The target was an acylphosphatase from Aquincola, with the sequence MMMNLAAPVRPTPVLDDPPEHWCARVRGHLHGTGYCDACVQTARRIGLAGWARNRKDGSVEVALHGSVAQLLEMRRWLADGPALAEVRSIEWRQVSCTASTSSRFERRLMV

The starting nanobody, numbered sequentially rather than by an antibody scheme, was QVQLQESGGGLEQPGGSLRLSCATSGVTDIPMLVGWYRQAPGKQRELVATFFSDGDTLYADFVEGRFTISRDNAKNTVYLQMNGLRPEDTAVYYCHAVLRSRRTGAYLIYWGQGTQVTVSS

Predicted structure:
Amino acid sequence: MMMNLAAPVRPTPVLDDPPEHWCARVRGHLHGTGYCDACVQTARRIGLAGWARNRKDGSVEVALHGSVAQLLEMRRWLADGPALAEVRSIEWRQVSCTASTSSRFERRLMV
Amino acid sequence: QVQLQESGGGLEQPGGSLRLSCATSGVTDIPMLVGWYRQAPGKQRELVATFFSDGDTLYADFVEGRFTISRDNAKNTVYLQMNGLRPEDTAVYYCHAVLRSRRTGAYLIYWGQGTQVTVSS
Repeated sequence: MMMNLAAPVRPTPVLDDPPEHWCARVRGHLHGTGYCDACVQTARRIGLAGWARNRKDGSVEVALHGSVAQLLEMRRWLADGPALAEVRSIEWRQVSCTASTSSRFERRLMV
Repeated sequence: QVQLQESGGGLEQPGGSLRLSCATSGVTDIPMLVGWYRQAPGKQRELVATFFSDGDTLYADFVEGRFTISRDNAKNTVYLQMNGLRPEDTAVYYCHAVLRSRRTGAYLIYWGQGTQVTVSS
């Protein structure tokens, strides 16, 4: 049997963890609950760049840029949201790394 | 001690298929995610696909439906089924896992050593 040794546990000195862009479309009972503003405040606290906005169909669209650890933390928060929100589903997509170079997290106007 | 073991790389013709495997060991919980990145010579490493602990998936745009990521919970193994291979898929493919420490809550990041995929032109 050909044996491949498992990778050793160590810091990533050669392969840095690259930043990623994840997009989410959140659906459920969100309007009137403060979900979009809470999303912006949480993303800023975590240190993510990107934006969030309400959509006319009642969903919230979120674009997130940062490390995988930051993105995972935000992913966990998005599923719960603020107390009044009821999240029914989240659709995730990766976008290419050619997205915005802004270092801020913003609320965008509803579309 | 957490370990990632990659396998399944090799040489293929255009239009062919390969299945990459990433076995995780030494973990007490299911990883937050296990995914695949690739790096071709002279290029930056790029995400290929991610499998989240809740079963959701995420694919890079260039995958265009050709690759499928999946998990066998009984074996703690994540697979990348690669169909419709093209010469531009030639790269070293790296397994990537992120765990959350129960003790500290910190995210712990692990990389495999890589497996070569070569698609002849």

All structures and binding outcomes described here were computed, and none was measured.

Given leucine 33 to tryptophan in CDR1, the first mutant was expected to bind about as well as the starting nanobody. Leu33 had rested on the target's Trp22 and Leu72, whereas the indole lay against Ala69 and Leu72 in a different pose, apparently exchanging one nonpolar contact for another. The starting sequence remained the working design.

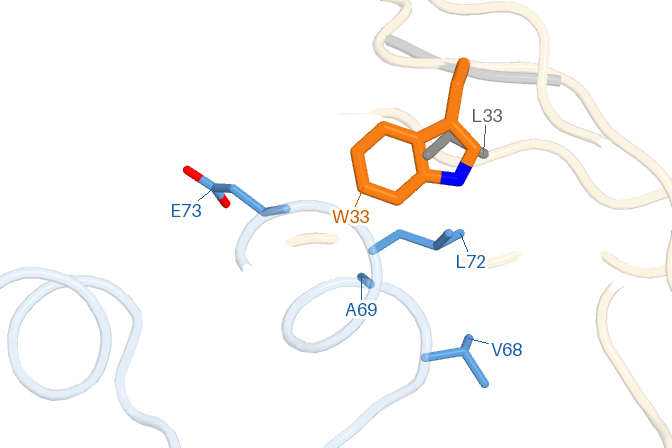
Leucine 33 to tryptophan near the target's Ala69 and Leu72, with the old binder overlaid on the new pose, the old side chain gray, the new orange and target residues blue. Each close-up shows one of several predicted models, with close polar atoms joined by dashes; the text counts only contacts that most of the models share.

With phenylalanine 52 to aspartate in CDR2 and tyrosine 107 to arginine in CDR3, predicted affinity fell sharply, and no reliable pose emerged. Phe52 had covered the target's Trp22, Leu72 and Arg75, and Tyr107 its Ala69 and Leu72. Charges probably suited this largely nonpolar surface poorly, though neither substitution could be blamed individually.

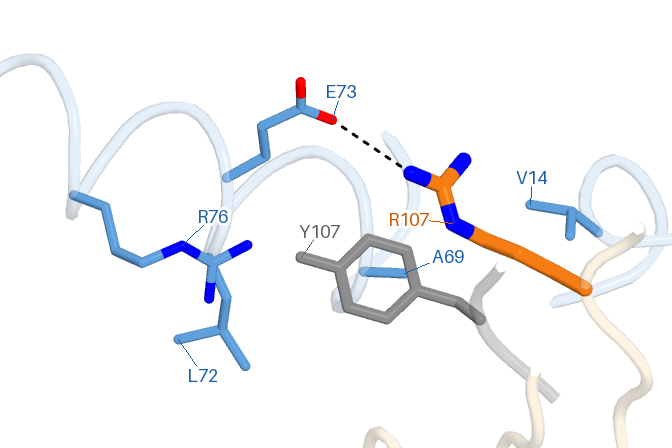
Tyrosine 107 to arginine, with the target's Ala69, Leu72 and Glu73.

When leucine 58 was changed to methionine in CDR2, the modelled interaction benefited. Methionine kept leucine's contacts with the target's Trp22, Arg93 and Gln94 and added Trp92, presumably because its longer, flexible chain could settle along these strand residues. This became the working design.

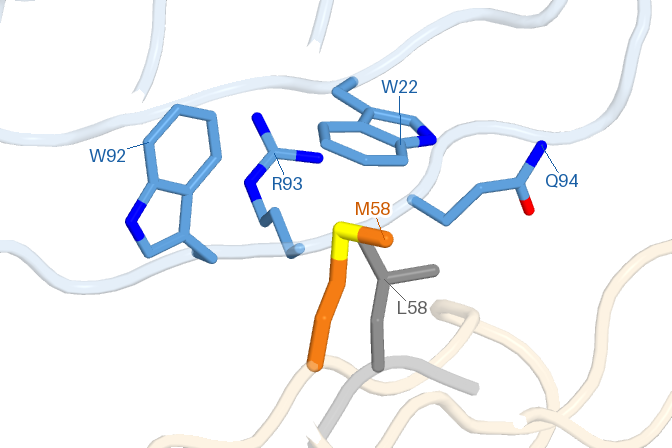
Leucine 58 to methionine, with the target's Trp22, Trp92, Arg93 and Gln94.

Methionine 32 to phenylalanine in CDR1 was predicted to reduce affinity and was dropped. Either side chain only grazed the target's Leu72, so the ring gained nothing, while the nanobody's Ile109 lost contact with the target's Val68.

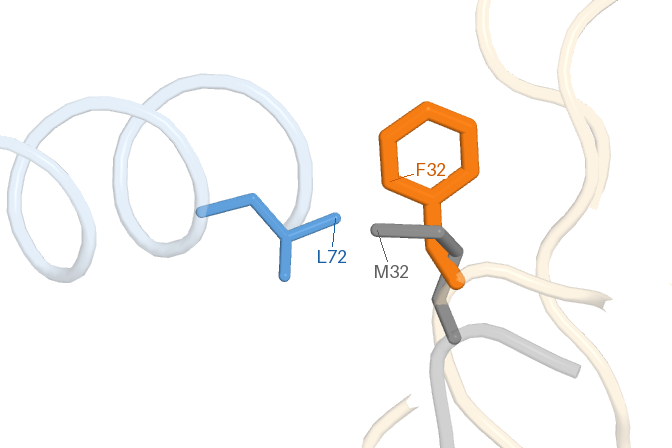
Methionine 32 to phenylalanine, with the target's Leu72.

Following methionine 32 to glutamate and, in CDR3, leucine 108 to tyrosine, predicted binding was better than the working design's. Glu32 lay more fully against the target's Leu72, and Tyr108 brushed its Thr12 and Val14, where leucine had made no consistent contact. The Ile109 contact with the target's Val68 disappeared here too, so that loss alone hardly explained the previous mutant. Both substitutions were carried forward, their contributions unresolved.

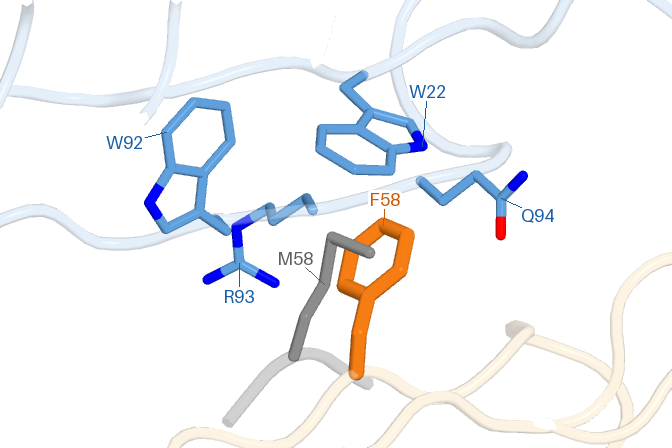
Methionine 58 to phenylalanine, with the target's Trp22, Trp92, Arg93 and Gln94.

That mutant had been preceded directly by methionine 58 to phenylalanine, which was expected to fall far short of the Met58 design. The contacts with the target's Trp22, Trp92, Arg93 and Gln94 gave way to no dependable pose, suggesting that a rigid ring could not fit where methionine had.

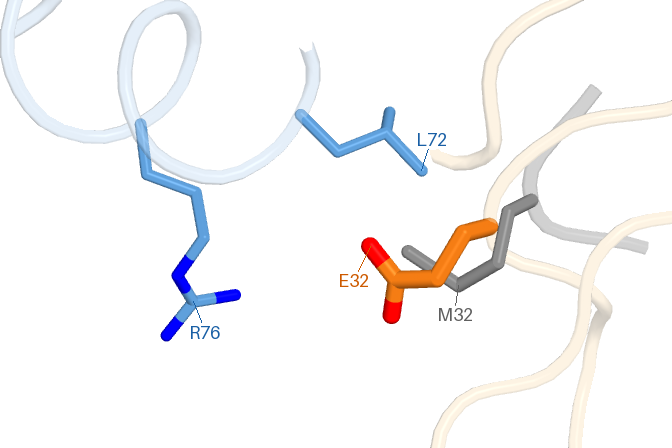
Methionine 32 to glutamate, with the target's Leu72 and Arg76.

With aspartate 54 to methionine in CDR2 and tyrosine 110 to isoleucine in CDR3, predicted affinity held steady, and neither was kept. Position 54 lost its salt bridge to the target's Arg75, and Phe52 slipped off the target's Leu72. Ile110, however, touched the target's Val9 as well as the Pro11 that tyrosine had reached, so gains and losses may have cancelled.

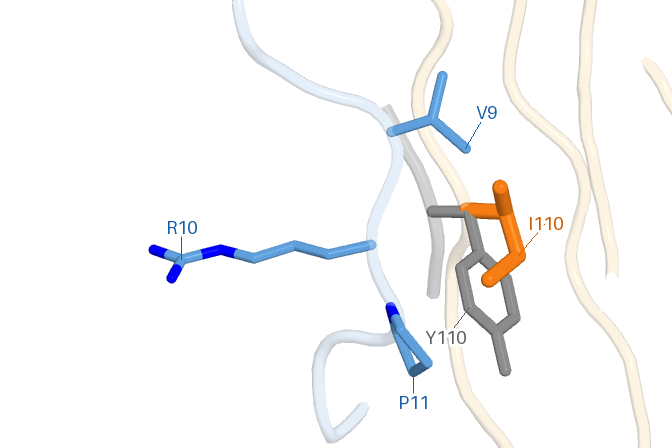
Tyrosine 110 to isoleucine, with the target's Val9, Arg10 and Pro11.

After isoleucine 109 to serine in CDR3, the computed interaction improved. Isoleucine had leaned on the target's Val14 and Asp17; serine hydrogen-bonded to Asp17 and paired its backbone with that of Thr12. The nanobody's first three residues also engaged the target's N-terminal loop, with Gln1 against Pro8, and Val2 and Gln3 hydrogen-bonded to the backbone of Val9 and Ala6, respectively. A small polar side chain seemingly let the chains draw together, outweighing Val98's lost contacts with the target's Val68 and Leu72. Ser109 joined the working design.

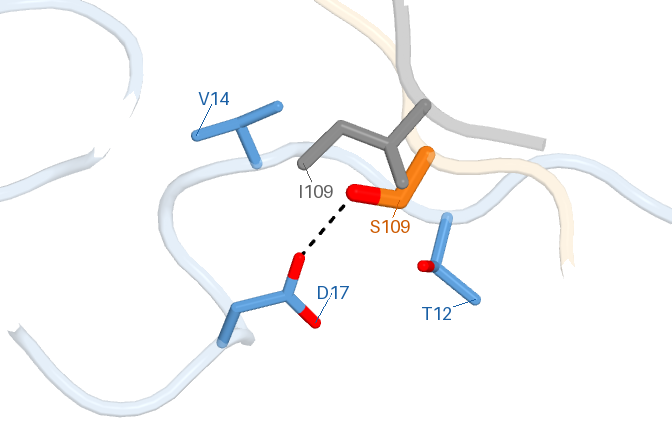
Isoleucine 109 to serine, with the target's Thr12, Val14 and Asp17.

Tyrosine 107 to serine with tyrosine 110 to glutamine was predicted to weaken binding. Tyr107 had spanned the target's Val14, Ala69, Leu72 and Glu73, hydrogen-bonding to Glu73 and the Val14 backbone, but serine reached only Ala69. Gln110 let go of the target's Val9 and Pro11, the pose shifted, and the nanobody's N-terminal contacts vanished. Either missing ring could have been responsible.

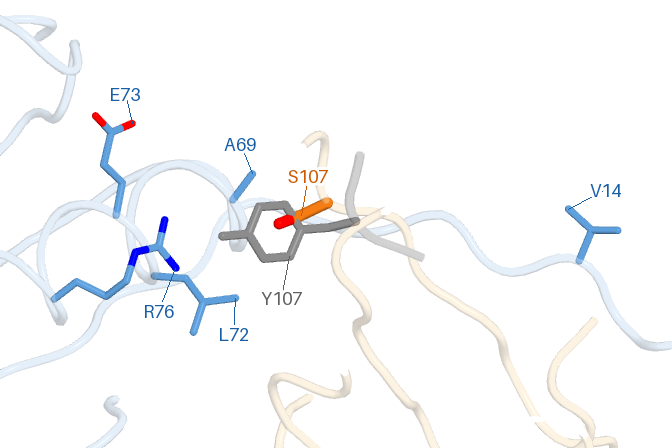
Tyrosine 107 to serine, with the target's Val14, Ala69, Leu72 and Glu73.

Following serine 109 to lysine, modelled binding was worse than the working design's. Lysine kept the backbone bond to the target's Thr12 and even formed a salt bridge with Asp17, but the nanobody's first three residues lost their hold. Like isoleucine, it was probably too bulky for that arrangement.

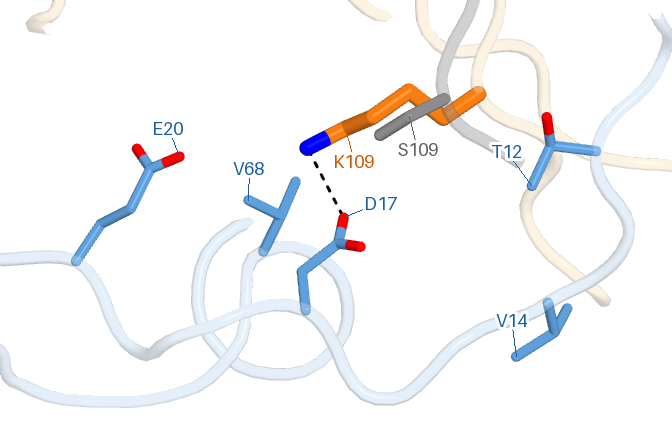
Serine 109 to lysine, with the target's Thr12, Val14 and Asp17.

Given phenylalanine 52 to leucine, the mutant was expected to bind far less well. Leucine touched the target's Arg75 but no longer Trp22 or Leu72, and the nanobody's Gln3 and Tyr107 each lost a hydrogen bond. Hydrophobicity without the broad, flat ring appeared insufficient.

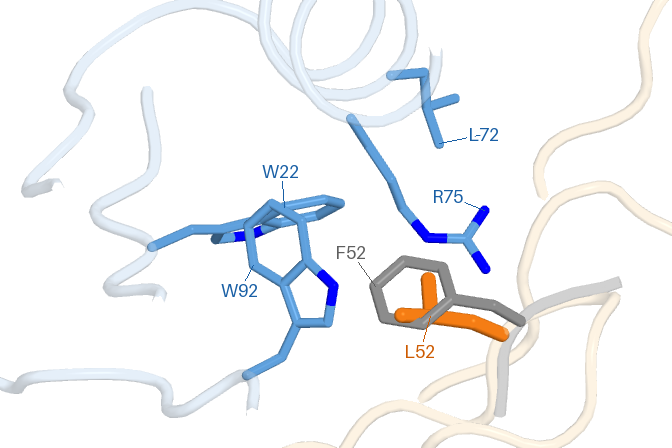
Phenylalanine 52 to leucine, with the target's Trp22, Leu72 and Arg75.

With phenylalanine 52 to tyrosine, predicted affinity also dropped steeply. The ring retained the target's Trp22 and Arg75 but lost Leu72, and Gln3 again released the target's Ala6. The hydroxyl may have been hard to accommodate, although these modest contact changes did not fully explain so large a drop.

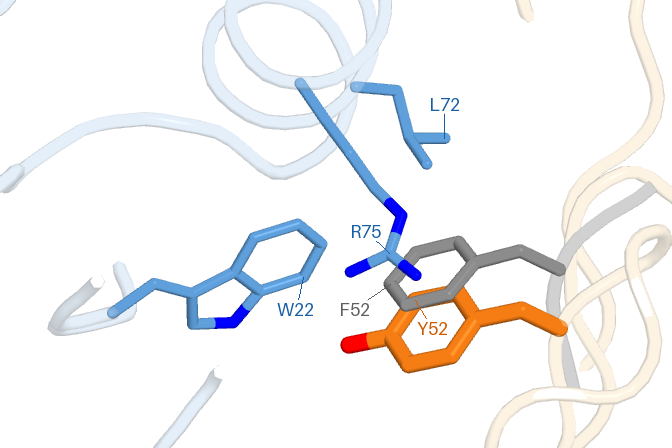
Phenylalanine 52 to tyrosine, with the target's Trp22, Leu72 and Arg75.

On changing methionine 58 to valine, the modelled interaction suffered badly. Valine kept the target's Trp92 and Gln94 but missed Trp22 and Arg93, and the nanobody's Gln3 and Tyr107 lost their hydrogen bonds. The short, branched side chain apparently could not span the site.

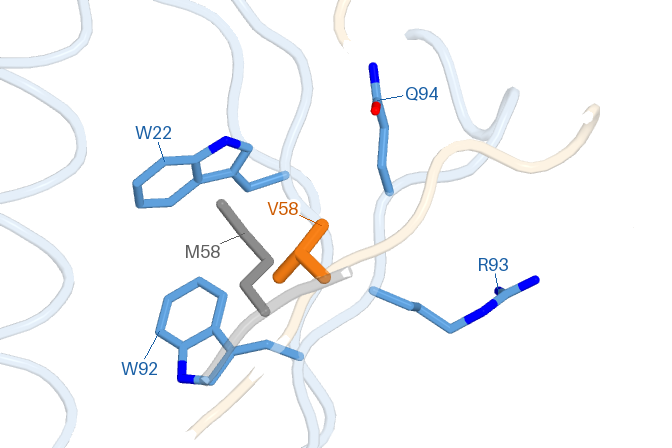
Methionine 58 to valine, with the target's Trp22, Trp92, Arg93 and Gln94.

Arginine 100 to phenylalanine in CDR3 came out as neutral for predicted affinity and was not adopted. Arginine had formed a salt bridge with the target's Glu73 while sitting near its Arg76, and phenylalanine made no lasting contact. Attraction and repulsion had perhaps been roughly balanced.

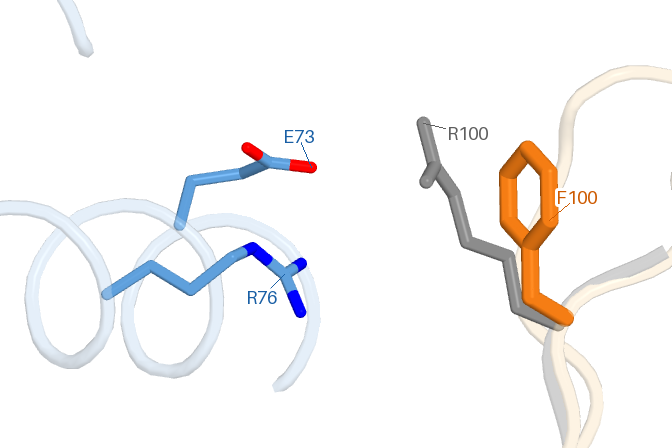
Arginine 100 to phenylalanine, with the target's Glu73 and Arg76.

Following leucine 33 to valine, predicted binding matched the working design, which stayed unchanged. Packing against the target's Leu72 dwindled to a glancing touch. Together with the earlier tryptophan, this suggested that position 33 tolerated nonpolar residues of quite different sizes.

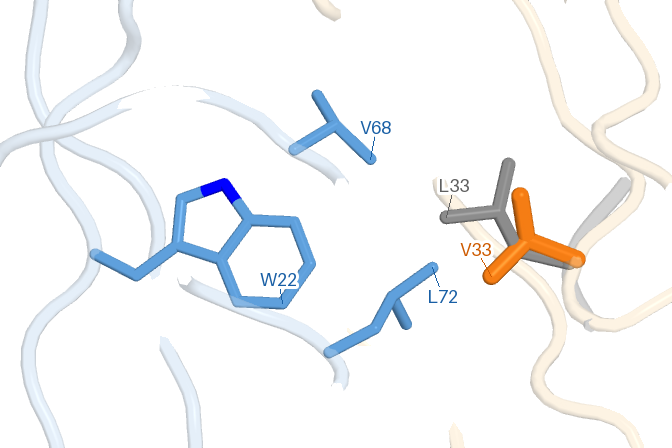
Leucine 33 to valine, with the target's Trp22, Val68 and Leu72.

Given aspartate 56 to tyrosine and methionine 58 to serine, both in CDR2, the mutant was expected to fall well below the working design. Tyr56 traded a salt bridge with the target's Arg75 for packing on Glu91 and Trp92 and a hydrogen bond to the Trp92 backbone. Ser58 replaced methionine's packing with a hydrogen bond to the target's Gln94, whose backbone bonds to the nanobody's Tyr59 and Asp61 were lost. The valine result made position 58 a plausible culprit, but the two substitutions were not separated.

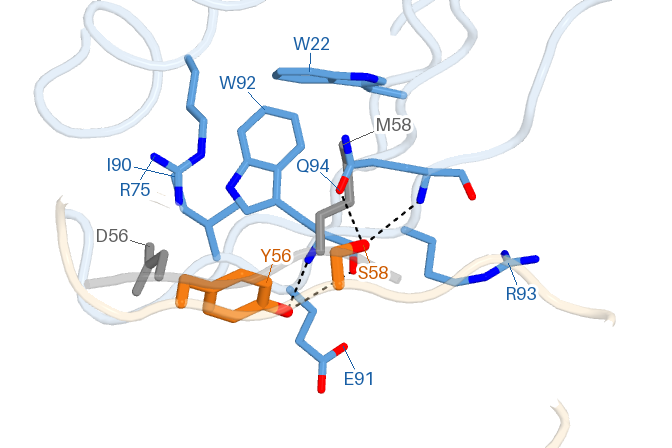
Methionine 58 to serine and aspartate 56 to tyrosine, with the target's Trp22, Arg75, Trp92 and Gln94.

With tyrosine 107 to glutamate, computed affinity was essentially unchanged, and tyrosine was retained. Glutamate gave up the target's Ala69, Leu72 and Glu73, but preserved the packing and backbone bond at Val14 and gained a salt bridge with Arg76. The ring thus seemed replaceable when Val14 stayed engaged and another interaction compensated.

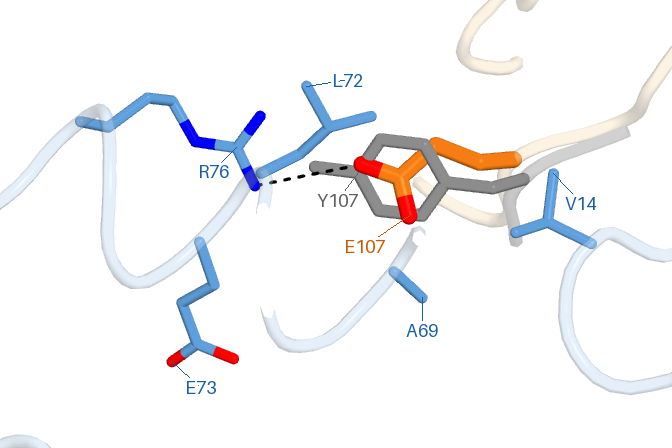
Tyrosine 107 to glutamate, with the target's Val14, Glu73 and Arg76.

When aspartate 54 to serine was combined with tyrosine 110 to glycine, the predicted interaction suffered. The salt bridge to the target's Arg75 became a hydrogen bond, Gly110 abandoned its Val9 and Pro11, and the nanobody's N-terminal contacts disappeared. Since the earlier Met54 and Ile110 pair had been tolerated, lost packing at 110 was the likelier cause, though it was not isolated.

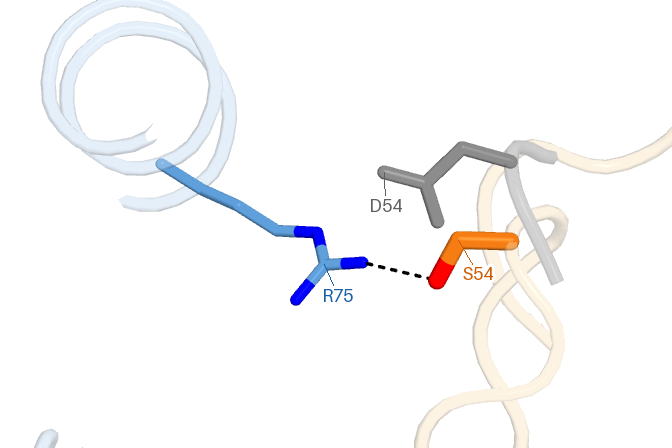
Aspartate 54 to serine, with the target's Arg75.

The best design carried methionine 32 to glutamate, leucine 58 to methionine, leucine 108 to tyrosine and isoleucine 109 to serine. It was predicted to bind far better than the starting nanobody, with a confidently modelled interface, and its sequence was QVQLQESGGGLEQPGGSLRLSCATSGVTDIPELVGWYRQAPGKQRELVATFFSDGDTMYADFVEGRFTISRDNAKNTVYLQMNGLRPEDTAVYYCHAVLRSRRTGAYYSYWGQGTQVTVSS

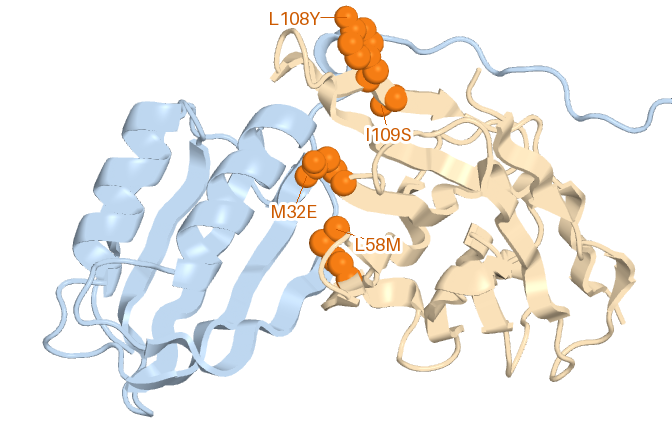
The final complex, with the target pale blue, the nanobody pale orange and the side chains that differ from the start as orange spheres.

Overall, the predictions favored a binder that held two regions of this target. Around the target's Trp22, Leu72, Arg75 and Trp92 to Gln94, they favored phenylalanine at nanobody position 52 and flexible methionine at 58. Aspartates 54 and 56 paired with the target's Arg75, although Asp54 appeared dispensable. Along the target's N-terminal stretch, they favored small, polar serine at 109 facing Asp17, a side chain at 110 able to pack on Val9 and Pro11, and tyrosine or glutamate at 107 holding Val14. Glu32 and Tyr108 were supported only as a pair, with Tyr108 finally resting on the target's Pro11 and Pro13, while positions 33 and 100 were forgiving. The changes to avoid were even conservative replacements of Phe52, rings or short side chains at 58, phenylalanine at 32, bulk at 109, and anything that detached the nanobody's N-terminus from the target's loop.